A nanobody against a Streptomyces SCP2 domain protein

The target was an SCP2 sterol-binding domain-containing protein from Streptomyces, and the sequence used may be a single domain of it. The site lay mainly on strands and adjoining loops, mixing charged and polar side chains with some nonpolar surface.

Target sequence: MALAETMKALQNKFNPSAAVGQDVTLGFDVLDEQAGGGKDYCLVIKDGSCDLREGRPPKPTCRFTMGSGLLEQIVAGRTDVAKEYKRNNVQARGDLAMLVKFGEFFPA

Starting nanobody (VHH): QVQLQESGGGLVQAGGSLRLSCAKSGRFRFIRHMGWFRQAPGKEREFVAAIDKKDGSTNYADSVKGRFTILRDKGMNTAYLQMNSLEPEDTAVYYCAAGPRRFTSPEYVLFWGQGTQVTVSS

Modelled complex:
């Protein structure tokens, strides 16, 4: 699955009810292990909406760093971002409460 | 997760040499690059050198090309910066940097060391 399709699939899982009163930006630094590069996306979550954008936001609420294959597994519901953070497969910078909030925003 | 610990800093006369070391510990399986930045008083942290674990390729700031050499051990658990022909302008705190993406600016660095002072006297 192309990375853009994976990010769109994540956006489509968004639960608007979990985001009442929320104003957060989640950054995604998604790695291509083979090419040694990566691509940045973000999800802007405000008052029940979730907007998907390309790019590296300068001051996200939290930025997650992970391989694209793991992102696919998270979107498929086979694992979650908090679990993979504890396993050292995801790095998170910023407000670490977003590790828990992620599952509320994007239920399996 | 990952910790970086620098050593080898100190005071040296202009024209002299120093070798910095950076030991990486902890786990994050996507560390492909290690390198060095430096920060002189009143200045922004600037790129010095980086090395790619996979292909061994190196990248240097123009101001240090030909004088500094970045090296690594097998497996890239330790990176080194050999600094020759040192000038007073090389005086700075030197920071080890590591991360999964190639970096020439601080925003792509995932892990930082605490820094080691290098002072070059005239």
């Amino acid at each position: 699955m192309a990375l853009a399709e994976t990010m769109k699939a994540l956006q489509n899982k968004f639960n608007p009810s979990a985001a009442v009163g929320q104003d957060v930006t989640l950054g995604f630094d998604v790695l291509d292990e083979q090419a040694g590069g990566g691509k940045d996306y973000c999800l802007v979550i405000k008052d029940g909406s979730c907007d998907l954008r390309e790019g590296r936001p300068p001051k996200p609420t939290c930025r997650f760093t992970m391989g694209s294959g793991l992102l696919e597994q998270i979107v498929a519901g086979r694992t979650d971002v908090a679990k993979e953070y504890k396993r050292n497969n995801v790095q998170a910078r910023g407000d670490l409460a977003m590790l828990v909030k992620f599952g509320e925003f994007f239920p399996a | 997760q990952v910790q970086l610990q620098e050593s080898g800093g100190g005071l040296v006369q202009a024209g002299g040499s120093l070798r910095l070391s950076c030991a990486k510990s902890g786990r994050f399986r996507f560390i492909r690059h290690m390198g060095w930045f430096r920060q002189a008083p009143g200045k922004e942290r600037e790129f010095v050198a980086a090395i790619d674990k996979k292909d061994g390729s190196t990248n240097y700031a123009d101001s240090v090309k030909g004088r500094f050499t970045i090296l690594r051990d097998k497996g890239m658990n330790t990176a080194y910066l050999q600094m020759n022909s040192l000038e007073p302008e090389d005086t700075a705190v030197y920071y080890c940097a590591a991360g999964p993406r190639r970096f020439t600016s601080p925003e792509y660095v995932l892990f930082w060391g605490q820094g080691t002072q290098v002072t070059v006297s005239s």

All structures and binding outcomes here were computed, not measured. Residues are numbered sequentially along each chain, not by an antibody scheme. Each variant changed the running best, initially the starting nanobody, and was compared with it.

The first variant combined Arg27→Tyr in CDR1 with Arg101→Lys in CDR3. Arg27 grazed the target's Asn88, while Arg101 formed salt bridges with its Asp29 and Asp40 and lay against Leu31 and Gly38, near the like-charged Arg56. Predicted affinity decreased sharply, and no reliable pose emerged. Lysine keeps the charge but may not span the aspartates as arginine's broad tip can, though either change could be responsible.

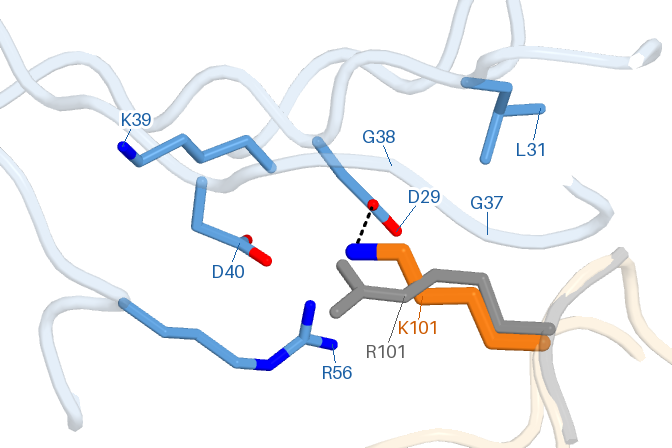
Arg101→Lys near Asp29, Asp40 and Arg56, with the old side chain gray, the new one orange and target residues blue. Here and below, any dashes link polar atoms that lie close in one sampled model; a bond that most other predictions lack is treated as absent in the text.

Next came Phe28→Tyr in CDR1 and Pro100→Ile in CDR3. Phe28 rested on the target's Thr65, Val90 and Gln91, and Pro100 on its Leu31. The variant was predicted to bind far worse, with its placement uncertain. Both changes add bulk, so crowding was plausible.

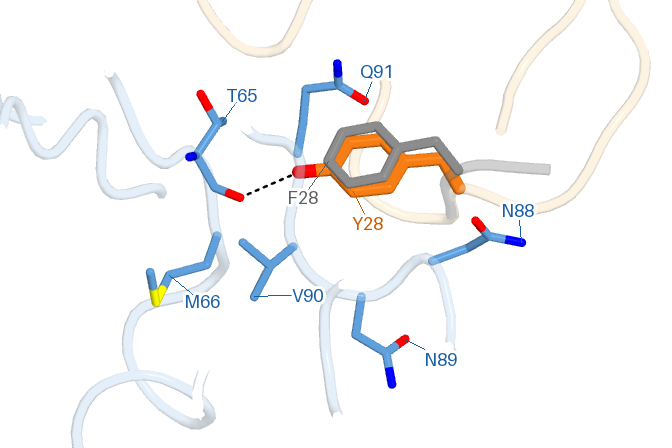
Phe28→Tyr beside the target's Thr65, Val90 and Gln91.

Tyr108→Trp and Leu110→Met were paired in CDR3. Tyr108 leaned on the target's Arg56; Leu110 touched Thr65 and Gln91 and made a backbone hydrogen bond with Arg93. Computed binding fell steeply, leaving no dependable pose. Both replacements remain hydrophobic, suggesting that shape mattered at one or both positions.

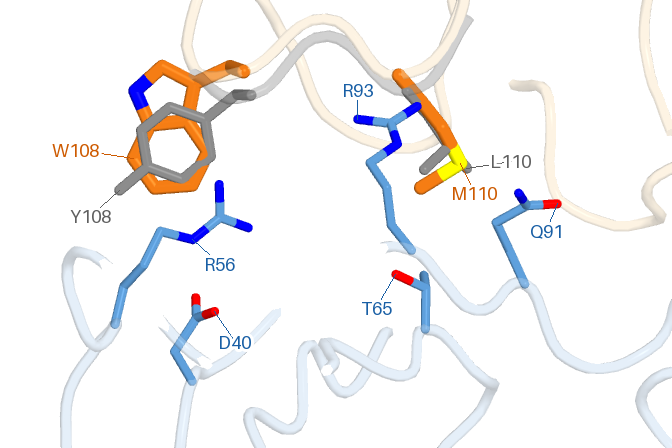
Tyr108→Trp and Leu110→Met near the target's Arg56, Thr65 and Arg93.

His33→Gly in CDR1 accompanied Leu110→Val. His33 had no consistent target contact, whereas Leu110 lay over Thr65 and Gln91. The result was a large predicted loss and an unresolved pose. Valine may have been too short, or glycine may have loosened CDR1.

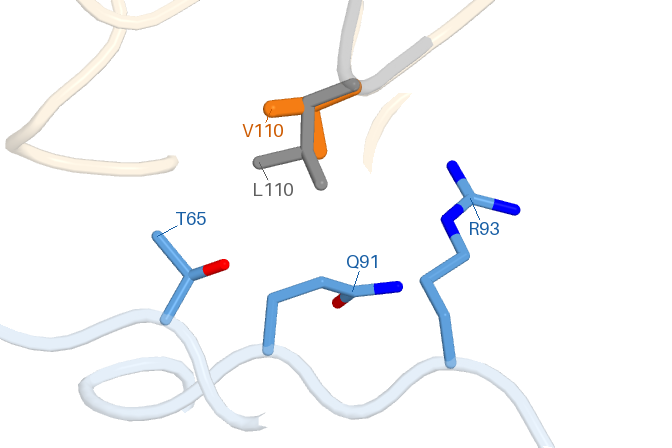
Leu110→Val near the target's Thr65, Gln91 and Arg93, with the variant overlaid on the earlier pose.

Phe103→Tyr added a hydroxyl to a CDR3 residue that made no lasting contact with the target. Predicted affinity decreased. Tyr103 also stayed clear, and the binder's Gln1 lost its hydrogen bond to the target's Gln91. Local contacts did not explain the loss.

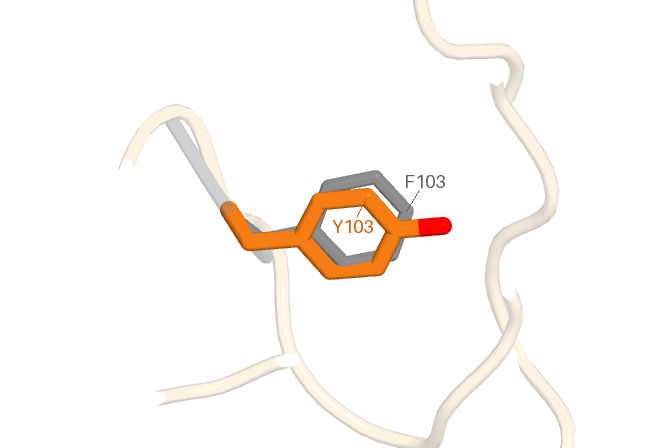
Phe103→Tyr, with no target residue near enough to draw.

Phe28→Tyr was then combined with Phe111→Leu in CDR3. Both phenylalanines touched the target's Gln91, and Phe28 also met Thr65 and Val90. Computed binding went down, and the pose was unreliable. A hydroxyl at 28 or the missing ring at 111 may have disturbed the packing around Gln91.

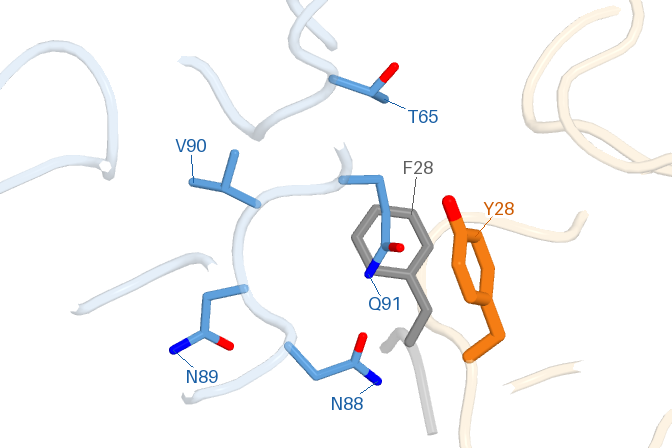
Phe28→Tyr among the target's Thr65, Asn89, Val90 and Gln91.

His33→Tyr came with Pro100→Ser. The histidine had no regular partner, and the proline sat against the target's Leu31. This variant was predicted to bind better and became the running best. Tyr33 brushed Gly36, and Ser100 kept the Leu31 contact. The binder's Gln1, Arg27 and Phe28 gained packing with Tyr85, Asn88 and Asn89 respectively, while Leu110 left Gln91. The loops may have settled more closely, but neither change could be credited alone.

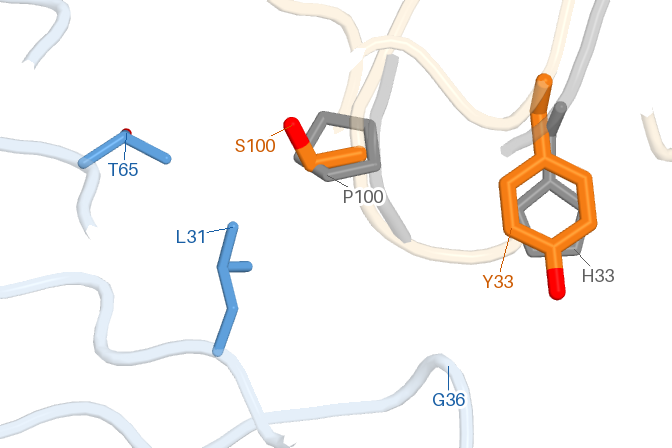
His33→Tyr and Pro100→Ser near the target's Gly36 and Leu31.

Arg29→Ser altered a CDR1 residue that formed a salt bridge with the target's Glu33, touched Asn89 and bonded backbone to backbone with Asn88. Predicted affinity was about the same, and arginine stayed. Ser29 retained the backbone bond and added hydrogen bonds to Asn89 and the Asn88 backbone, perhaps offsetting the lost salt bridge.

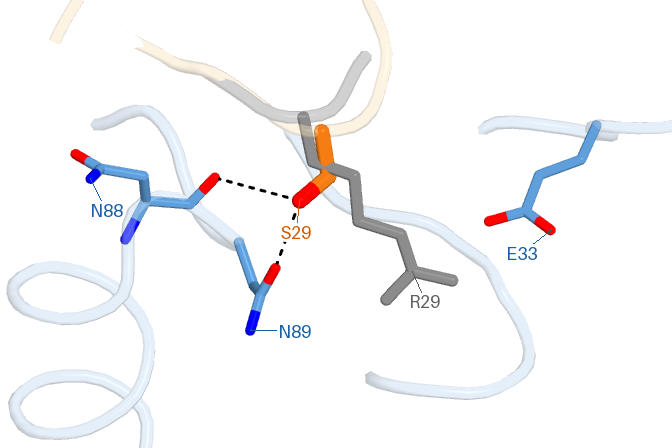
Arg29→Ser beside the target's Glu33, Asn88 and Asn89.

Phe28→Gln replaced a ring now nestled among the target's Thr65, Asn88, Asn89, Val90 and Gln91. The variant was predicted to bind worse. Gln28 held no steady contact, and although the binder's Phe30 reached Val90 and Gln91, Arg27 and Arg29 lost their hold on Asn88. The nonpolar ring probably anchored this stretch of CDR1.

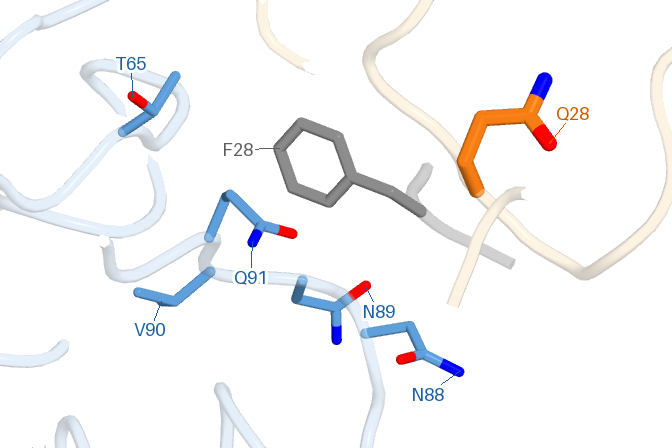
Phe28→Gln near the target's Thr65, Asn88, Val90 and Gln91.

Ser100→Pro was tried with Leu110→Arg. Ser100 touched the target's Leu31, while Leu110 met Thr65 and kept its backbone bond with Arg93. A large predicted loss followed, without a trustworthy pose. Proline had been tolerated in the starting design, so suspicion fell mainly on the positive charge introduced near Arg93.

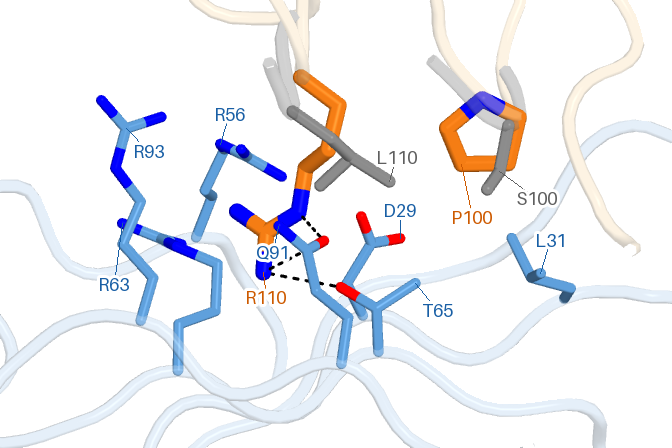
Ser100→Pro and Leu110→Arg near the target's Leu31, Arg63 and Arg93.

Phe30→Leu in CDR1 was paired with Arg101→Leu. Phe30 covered the target's Leu31, Glu33, Gly67 and Asn89; Arg101 bridged Asp29 and Asp40 and hydrogen-bonded to the Gly38 backbone. Computed binding dropped heavily, and the complex could not be modelled with confidence. Leucine at 101 can make none of those polar bonds, a likely but unisolated cause.

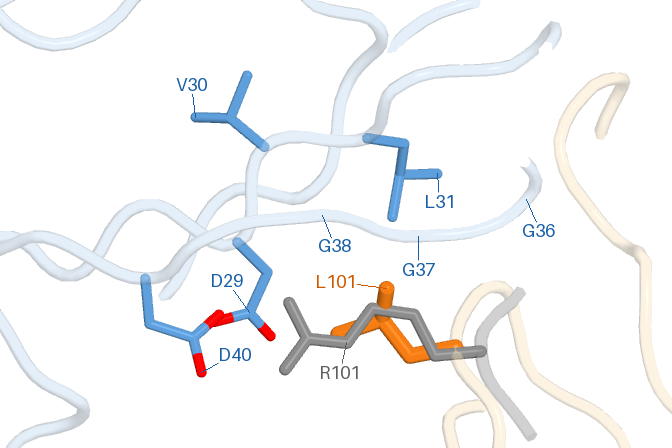
Arg101→Leu beside the target's Asp29, Leu31, Gly38 and Asp40.

Arg101→Asn and Leu110→Asp changed the binder's aspartate-bridging residue and its contact with the target's Thr65. Predicted affinity decreased greatly, with no settled pose. Asparagine is short and neutral, and aspartate puts charge where leucine had packed, so either could have contributed.

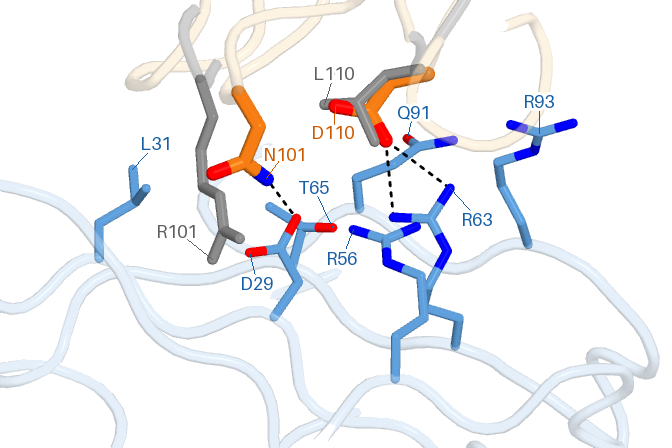
Arg101→Asn and Leu110→Asp near the target's Asp29, Thr65 and Arg93.

Tyr33→Trp enlarged a binder ring that only skimmed the target's Gly36. Computed binding went down. Trp33 found no stable partner, the binder's Arg32 left Gly36, and Arg29 left Asn89, although Gln1 gained a bond to the Val90 backbone. The larger ring may have shifted CDR1.

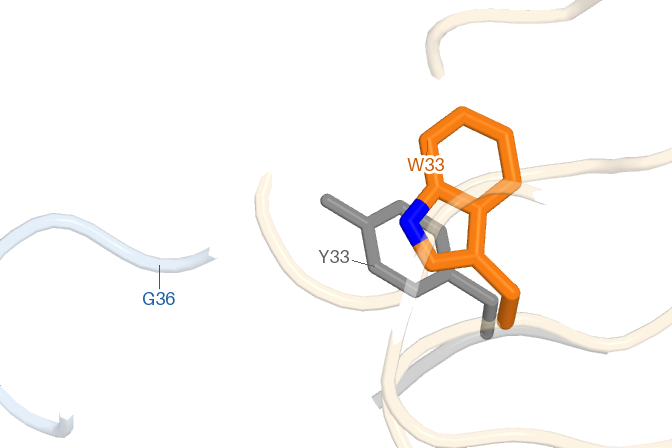
Tyr33→Trp near the target's Gly36.

Tyr108→Glu put an acid in place of the ring lying against the target's Arg56. The variant was predicted to bind much worse. Glu108 scarcely reached Arg56, and the binder's Arg101 moved off Leu31 toward Lys39. Ring packing apparently served better than an opposite charge, which the target's nearby Asp40 may also have repelled.

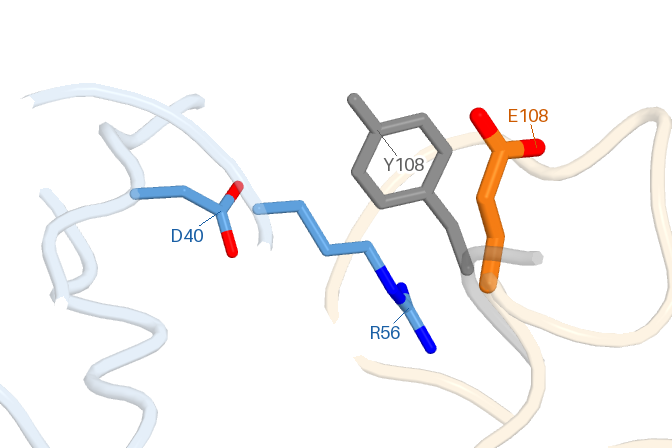
Tyr108→Glu near the target's Asp40 and Arg56.

Phe30→Leu was next combined with Pro106→Glu in CDR3. Phe30 touched the target's Leu31, Glu33, Gly67 and Asn89, while Pro106 had no persistent contact. This gave a predicted gain and a new running best. Leu30 met Leu31, Glu33 and Met66. Glu106 stayed off the target, but neighboring Glu107 gained packing and a salt bridge with Arg56, and the binder's Arg32 bonded to the Glu33 backbone. Phe28 and Leu110 both left Thr65. Removing proline may have let CDR3 adjust, though the changes were not separated. Leucine's acceptance at 30 pointed to Arg101→Leu in the earlier loss.

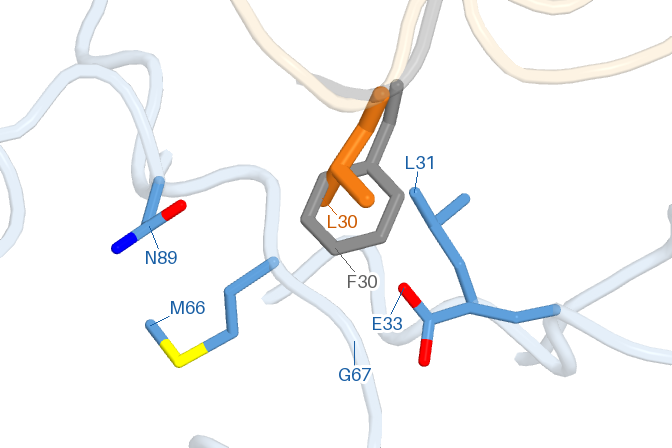
Phe30→Leu among the target's Leu31, Glu33 and Met66.

Lys54→Arg in CDR2 went with Ser100→Leu. Lys54 hydrogen-bonded to the backbone of the target's Gln34, and Ser100 touched Leu31. Computed binding fell a long way, and no convincing pose remained. As with isoleucine earlier, a bulky residue at 100 may not have fitted, although both came with a second change.

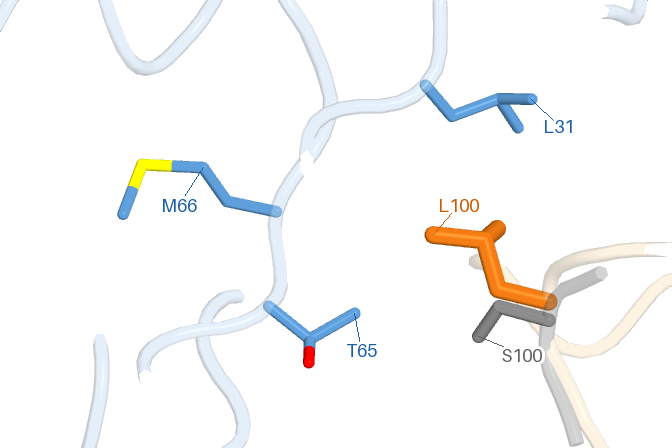
Ser100→Leu near the target's Leu31, Thr65 and Met66.

Leu30→Tyr changed the binder side chain resting on the target's Leu31, Glu33 and Met66. Predicted affinity increased, and the change was carried forward. Tyr30 kept those contacts, extended to Gly67 and hydrogen-bonded to its backbone. The binder's Phe28 regained Thr65 and Arg29 regained Asn89 and its Glu33 salt bridge, while Arg32 lost Glu33 and Gly36. Tyrosine probably suited this spot by offering both a packing surface and a polar tip.

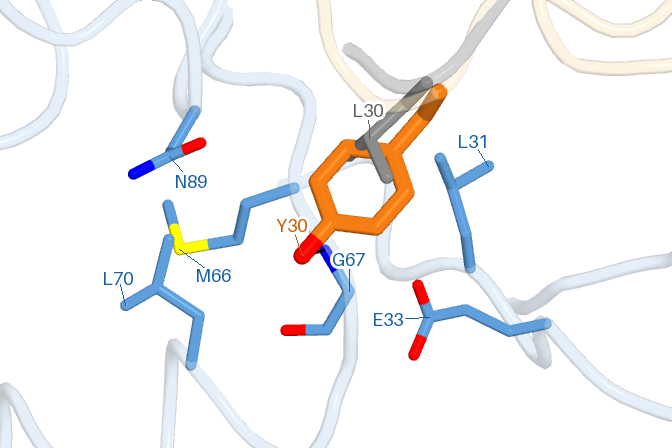
Leu30→Tyr beside the target's Leu31, Glu33, Met66 and Gly67.

Tyr30→Phe was combined with Glu107→Asp. Tyr30 bonded to the backbone of the target's Gly67, and Glu107 held Arg56 through packing, a salt bridge and a backbone hydrogen bond. The predicted loss was large. Phe30 lost the Gly67 bond and the Met66 contact, and Asp107 kept only its backbone bond. The missing hydroxyl and the shorter acid may both have contributed.

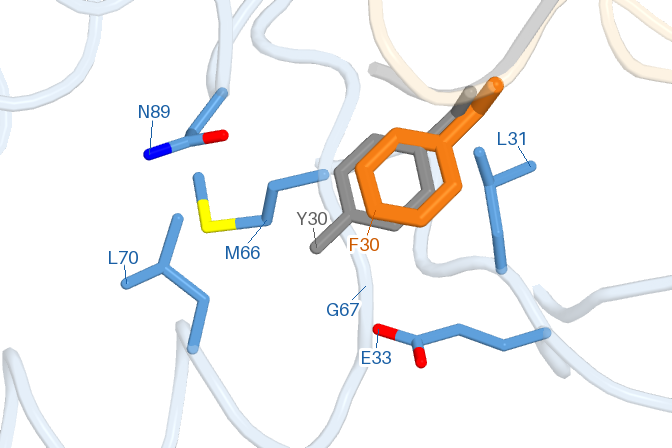
Tyr30→Phe near the target's Leu31, Met66 and Gly67.

The best design overall carried Phe30→Tyr, His33→Tyr, Pro100→Ser and Pro106→Glu. It had a confidently modelled interface and was predicted to bind far better than the start.

Final nanobody: QVQLQESGGGLVQAGGSLRLSCAKSGRFRYIRYMGWFRQAPGKEREFVAAIDKKDGSTNYADSVKGRFTILRDKGMNTAYLQMNSLEPEDTAVYYCAAGSRRFTSEEYVLFWGQGTQVTVSS

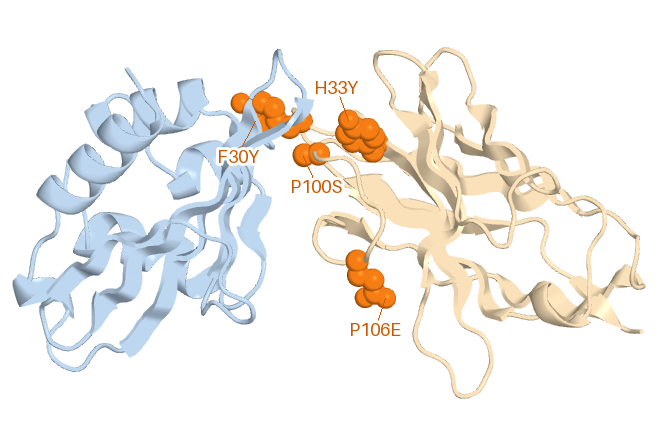
The final complex, with the target pale blue, the binder pale orange and side chains differing from the start as orange spheres.

In CDR1, the predictions favored phenylalanine at 28 against the target's Thr65 and Asn88 to Gln91, and tyrosine at 30 over Leu31 and Met66, bonding to the Gly67 backbone. Position 29 accepted arginine or serine, while 33 did better with tyrosine than tryptophan.

In CDR3, they favored arginine at 101 for the target's Asp29 and Asp40, with glutamate at 107 and tyrosine at 108 engaging Arg56. Small Ser100 beside Leu31, Leu110 against Thr65 and Phe111 against Gln91 and Arg93 completed the interface, with Glu106 outside it. Support for 100, 101, 106, 107, 110 and 111 came only from paired changes.

The predictions argued most directly against glutamine at 28, tryptophan at 33, tyrosine at 103 and glutamate at 108. More tentatively, they discouraged bulk at 100, a shorter acid at 107, and replacing Arg101 or Leu110, even with similar residues.